# Fitting a nanobody to a lipocalin-like surface

A surface that mixes oily and charged groups poses an awkward problem: a binder must cover the hydrocarbon without stranding polar atoms away from water. Our target, a lipocalin-like domain-containing protein from the leotiomyceta fungi, offers such a mixture across helix, strands and loops. Every structure and outcome here is computed, and none is measured.

Target: MAAPPSKTLQSLSGNWKLNKSCSDDFASVLALQGVGLLVRKAATAASIHLKITQSDEQHIKMAQSVTSGKIAGTTEDYTLDWEWRSNKDAFFGDVAGRSRWVSVEEGEKSEVVGAGGGGWIEGDSSGKLVEAQGKKESGQWEAHHLWGFEIVDGERRHTRRVYVKNNEGEELRVRMVYDFVEE

Starting nanobody: DVQLVESGGGLVHPGGSLRLSCAASGRTFGITAMGWFRQAPGKDREFVAAIGWSSGITYYADSVQGRFTISRDNDKNSVYLQMNSLKPEDTAVYYCAAEKLVDEDGVSIYVLYWGRGTQVTVSS

Numbering is sequential along each chain, not by antibody convention. Each round modifies the parent, the best design so far.

## Round 1: Met34Phe + Ala50Lys

Q: Met34 in CDR1 grazes target Leu38, and Ala50 in CDR2 rests against it. What do these replacements do to the interaction?

A: They loosen it greatly in the prediction, leaving no reliable pose. Crowding or buried charge could be responsible, but neither replacement can be blamed individually.

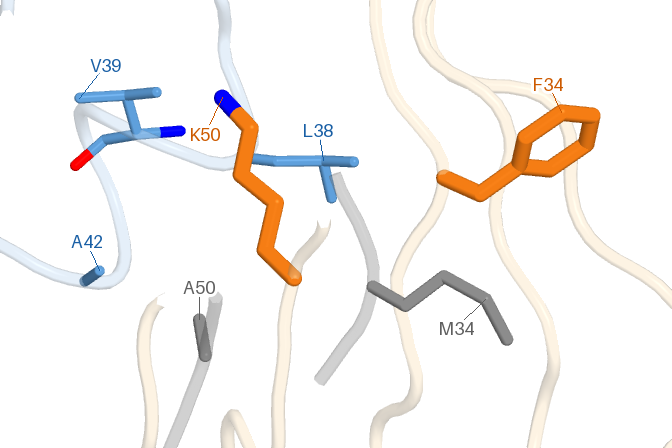
Met34Phe + Ala50Lys near target Leu38, Val39 and Ala42, with old side chains gray, new ones orange and target residues blue. Dashes in these pictures mark polar contacts in a single prediction; a bond that most other predictions lack is treated as absent in the text.

## Round 2: Glu99Ser

Q: Glu99 in CDR3 touches target Gly36 and hydrogen-bonds to the backbone of Leu37 and Leu38. Does serine give better affinity?

A: No, predicted affinity is poorer, and the pose becomes uncertain. Glutamate probably caps exposed backbone NH groups at the helix's start, which serine is too short to reach.

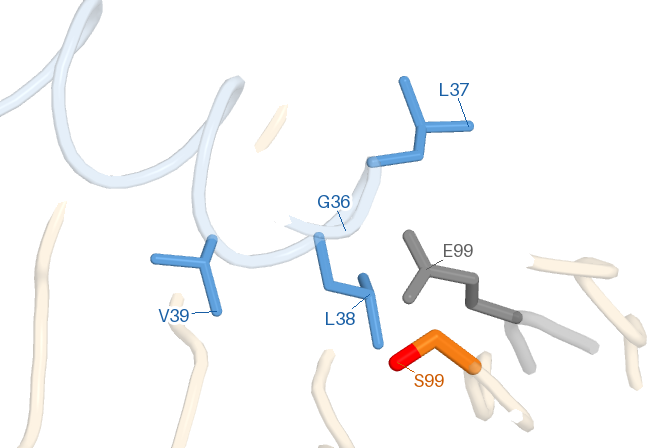
Glu99Ser beside target Gly36 through Val39.

## Round 3: Gly35Gln

Q: Gly35 in CDR1 only brushes target Leu38. Any binding penalty from glutamine?

A: Yes, a large predicted penalty, with no dependable pose. There may be no room here for a long polar side chain.

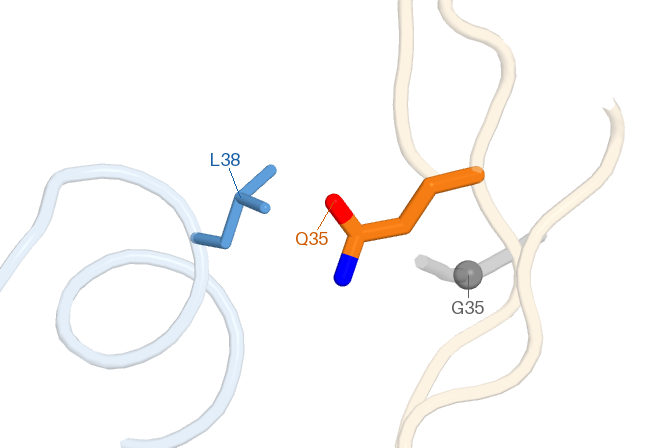
Gly35Gln near target Leu38.

## Round 4: Ala33Val

Q: Ala33 in CDR1 contacts target Leu38. Is the valine variant a gain for binding?

A: No, modelled binding is neutral. Valine also reaches target Val39, but binder Phe37 leaves Leu38 and Tyr110 loses its hydrogen bond, perhaps cancelling the benefit.

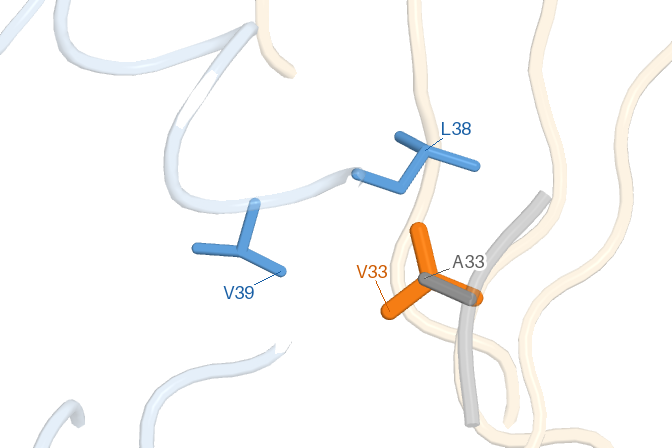
Ala33Val beside target Leu38 and Val39.

## Round 5: Tyr110Ser

Q: Tyr110 in CDR3 lies along target Val35, Gly36 and Leu37, hydrogen-bonding to the Gly34 backbone. True or false: serine changes binding very little.

A: True, as modelled. Serine touches target Leu37 and hydrogen-bonds to its backbone, which may compensate for the missing ring.

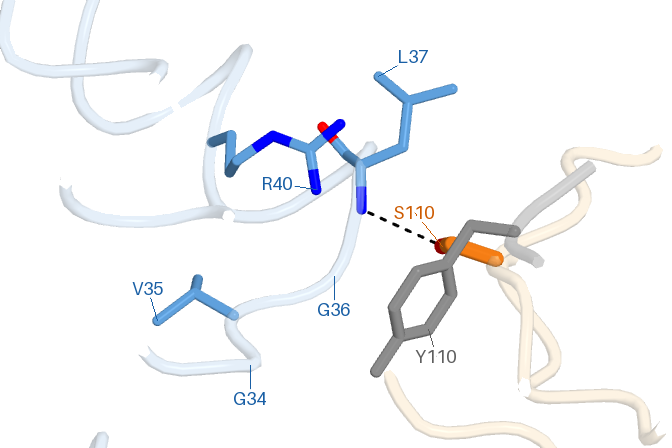
Tyr110Ser with target Gly34 through Leu37.

## Round 6: Tyr110Phe

Q: The parent still has Tyr110 bonded to target Gly34. Is phenylalanine enhancing, neutral or detrimental?

A: Detrimental to predicted affinity, with no trustworthy pose. Since serine is tolerated, the hydroxyl seems to matter more than the ring.

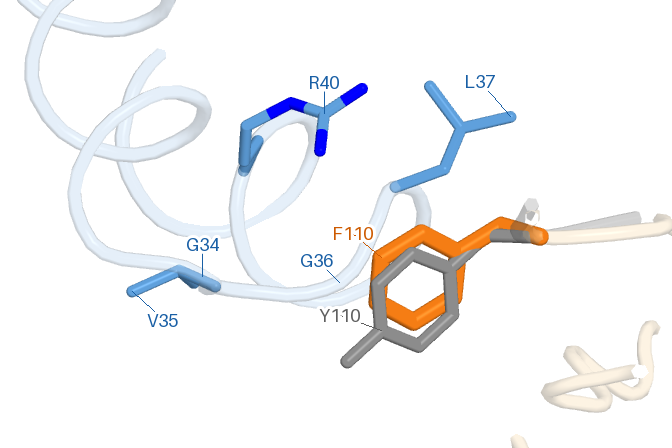
Tyr110Phe laid onto the parent's pose, near target Gly34 through Leu37.

## Round 7: Ile57Phe

Q: Ile57 in CDR2 leans on target Ala90 and Phe91. How does phenylalanine affect the interaction?

A: It tightens the modelled interaction and joins the parent. The ring touches target Ala72 and Ala90, and its broad face may suit these small nonpolar residues.

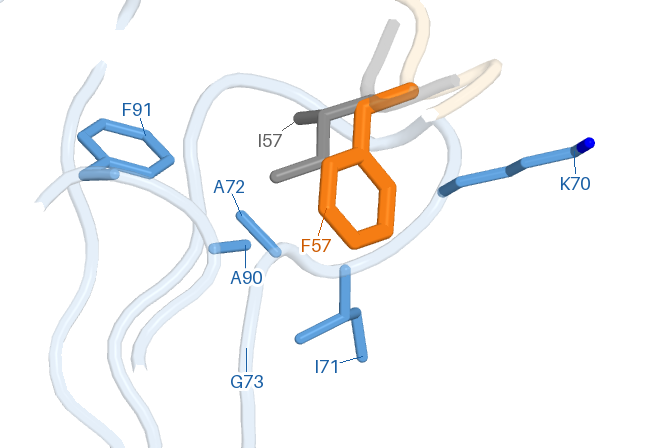
Ile57Phe among target Ala72, Ala90 and Phe91.

## Round 8: Ser108Ile

Q: Ser108 in CDR3 has no lasting target contact. Does isoleucine improve affinity?

A: No, computed affinity is poorer and the pose is unresolved. The contacts offer no explanation.

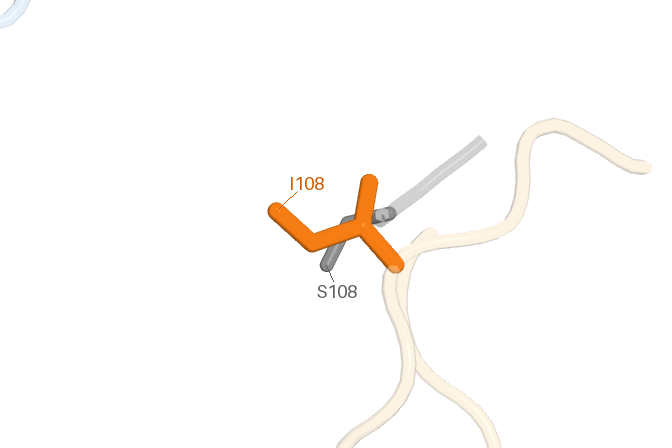
Ser108Ile, with no target residue close enough to draw.

## Round 9: Phe57His

Q: Phe57 sits against target Ala72 and Ala90. Does histidine carry a penalty?

A: Yes, a heavy predicted one, and no convincing pose emerges. A polar ring probably suits this spot less than hydrocarbon does.

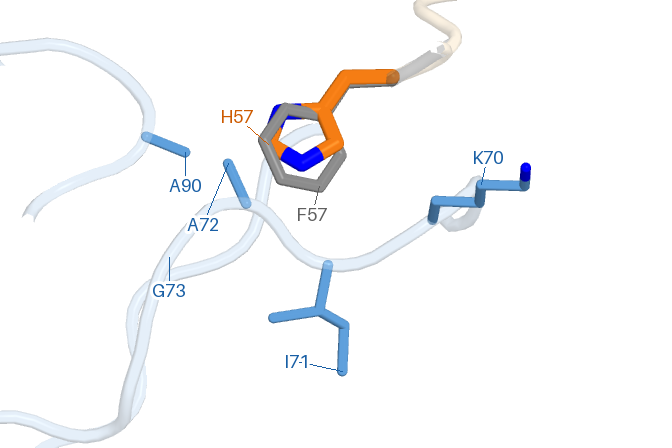
Phe57His laid onto the parent's pose, near target Ala72 and Ala90.

## Round 10: Val111Pro

Q: Val111 in CDR3 skims target Leu37. Does the proline variant gain binding?

A: No, it loses predicted binding. Proline makes no stable contact, the pose shifts, and binder Glu99 stops packing against target Leu37. Proline's constrained backbone may reshape the loop.

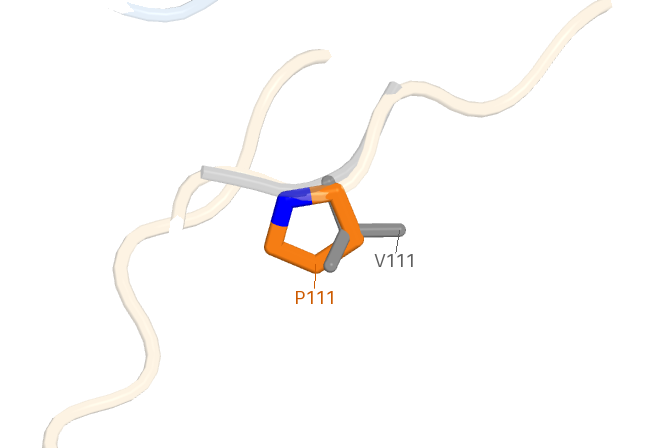
Val111Pro, with the parent laid onto the new pose and no target residue close enough to draw.

## Round 11: Gly35Ala

Q: Gly35 lies at the edge of target Leu38. True or false: alanine makes little difference.

A: True, according to the prediction. Alanine now packs against that leucine, so a methyl apparently fits where glutamine does not.

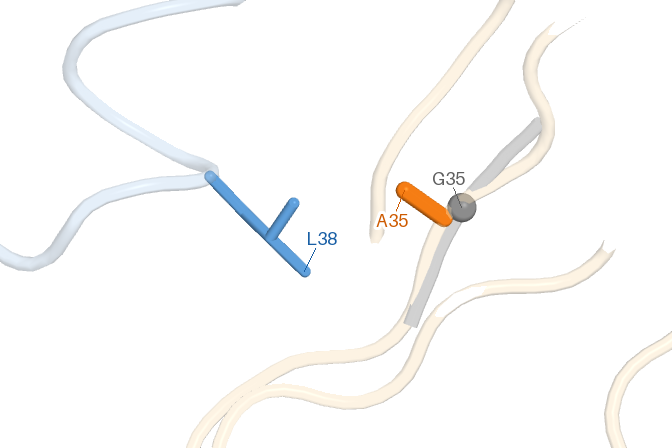
Gly35Ala beside target Leu38.

## Round 12: Ala33Ile + Ser108Ile

Q: Ala33 touches target Leu38, while Ser108 has no steady partner. Is this pair enhancing, neutral or detrimental?

A: Enhancing in the model, and both replacements carry forward. The pose shifts, with Ile33 covering target Leu38 and Val39. Ile108 meets target Phe92 and Lys136, and its backbone bonds to Gln140. Binder Glu99 adds a bond to the target's Val39 backbone.

Ser108Ile alone hurts the prediction, so its effect seems to depend on context. Ala33Ile is untested alone.

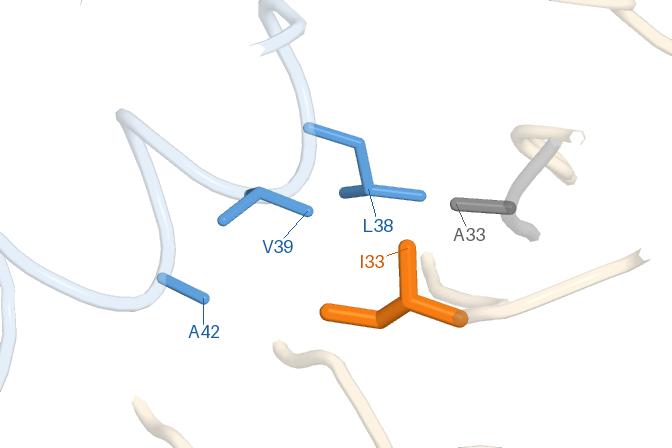
Ala33Ile beside target Leu38, Val39 and Ala42.

## Round 13: Gly106Val

Q: The backbone of Gly106 in CDR3 hydrogen-bonds to target Lys136 and Ser138. What does valine do to the interaction?

A: It sharply loosens the predicted interaction. Valine holds no contact, and binder Ile108 loses target Lys136 and Gln140. The loop may need a backbone shape that glycine adopts more easily.

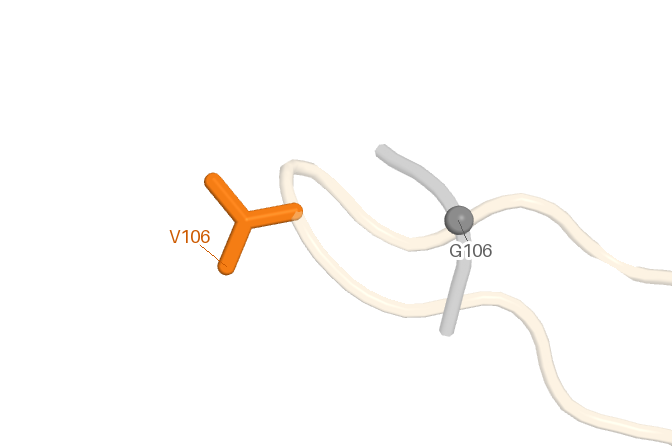
Gly106Val, with the parent laid onto the new pose and no target residue close enough to draw.

## Round 14: Val107Glu

Q: Val107 in CDR3 lightly touches target Ser138 and Gln140. Does glutamate give better affinity?

A: Yes, predicted affinity improves, making this the parent. Glu107 forms a salt bridge with target Lys136 and a hydrogen bond with Ser138. Binder Asp103 also pairs with target Lys88, and binder Gly106 bonds backbone to backbone with target Asp94. Matching charges probably helps seat the loop.

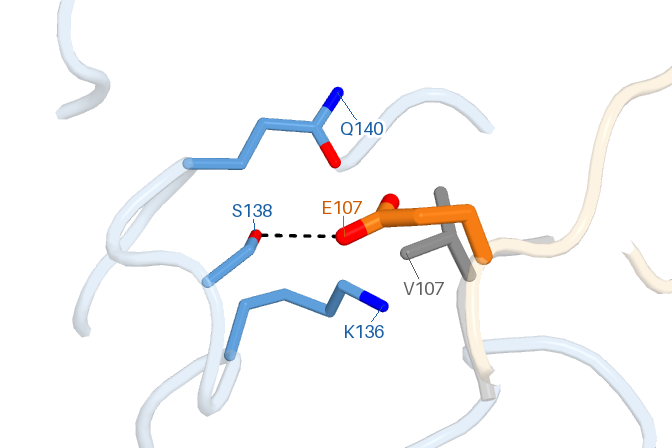
Val107Glu near target Lys136, Ser138 and Gln140, with the parent laid onto the new pose.

## Round 15: Ser54Arg

Q: Ser54 in CDR2 has no persistent target contact. Any penalty from arginine?

A: None is predicted, and no bonus either. Arginine finds no partner and presumably stays in water.

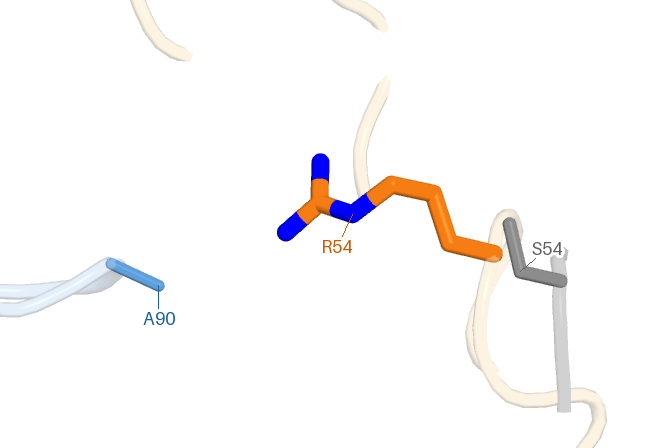
Ser54Arg near target Ala90.

## Round 16: Leu101Ile

Q: Leu101 in CDR3 grazes target Ala90 and Phe91. Should isoleucine count as a binding gain?

A: No, computed binding is neutral. Ile101 packs against target Val39 and Phe91, but binder Asp103 and Gly106 lose polar contacts, possibly an even trade.

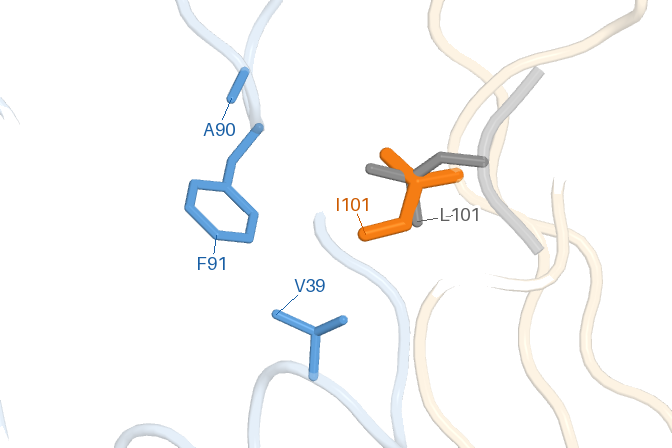
Leu101Ile among target Val39, Ala90 and Phe91.

## Round 17: Phe57Ile

Q: Phe57 now rests on target Val66, Thr67 and Ile71. True or false: restoring isoleucine changes binding very little.

A: True, in this prediction, and the parent keeps phenylalanine. Isoleucine contacts target Gly69, Lys70 and Ile71. The ring's earlier advantage may belong to the earlier pose.

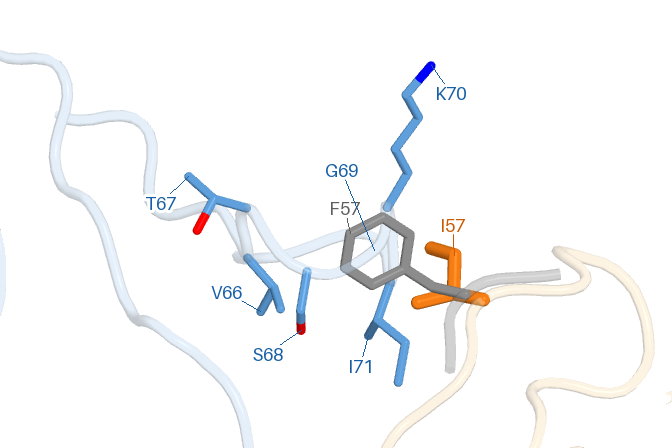
Phe57Ile beside target Val66 through Ile71.

## Round 18: Tyr59Leu + Tyr110Leu

Q: Tyr59 in CDR2 covers target Ala42 and Ala46. Tyr110 touches target Gly34 through Gly36 and Val39, and bonds to the Phe91 backbone. Are two leucines enhancing, neutral or detrimental?

A: Strongly detrimental, as modelled. The pose shifts: Leu59 meets target Val66, Leu110 merely brushes Gly36, and the binder's Phe37 and Phe47 both leave target Leu38. Losing the Tyr110 hydroxyl may contribute, but the replacements cannot be separated.

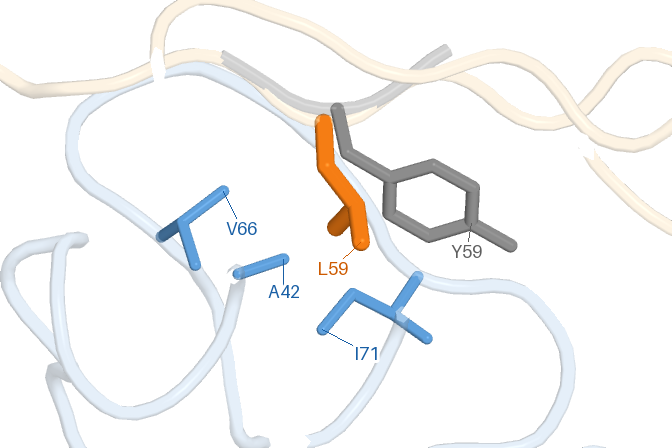
Tyr59Leu near target Ala42, Val66 and Ile71, with the parent laid onto the new pose.

## What this target wants

The best design comes from round 14 and carries Ala33Ile + Ile57Phe + Val107Glu + Ser108Ile. Its predicted binding is far better than the starting nanobody's, though confidence in the interface is only moderate.

Final nanobody: DVQLVESGGGLVHPGGSLRLSCAASGRTFGITIMGWFRQAPGKDREFVAAIGWSSGFTYYADSVQGRFTISRDNDKNSVYLQMNSLKPEDTAVYYCAAEKLVDEDGEIIYVLYWGRGTQVTVSS

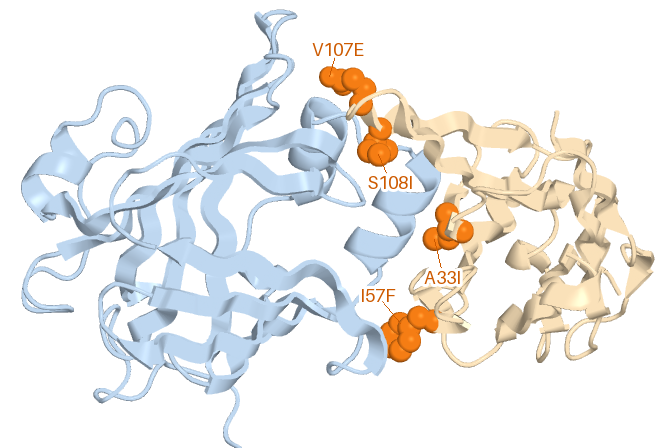
The final complex, with the target pale blue, the binder pale orange and side chains that differ from the start as orange spheres.

The predictions favor a nonpolar cradle for the target helix around Leu37 and Leu38, built from binder Ile33, Phe37, Phe47, Leu112 and Trp114, with Tyr59 further along and Glu99 bonding to the helix backbone. Binder position 57 prefers phenylalanine or isoleucine, position 110 a hydroxyl, and position 35 something small.

Beyond the helix, the models favor acidic binder residues at 103 and 107 facing target Lys88 and Lys136, glycine at 106, and Ile108 against target Phe91 and Phe92 when Ile33 accompanies it. They disfavor shortening Glu99, glutamine at 35, histidine at 57, valine at 106, phenylalanine at 110 and proline at 111, as well as the pairs Met34Phe + Ala50Lys and Tyr59Leu + Tyr110Leu.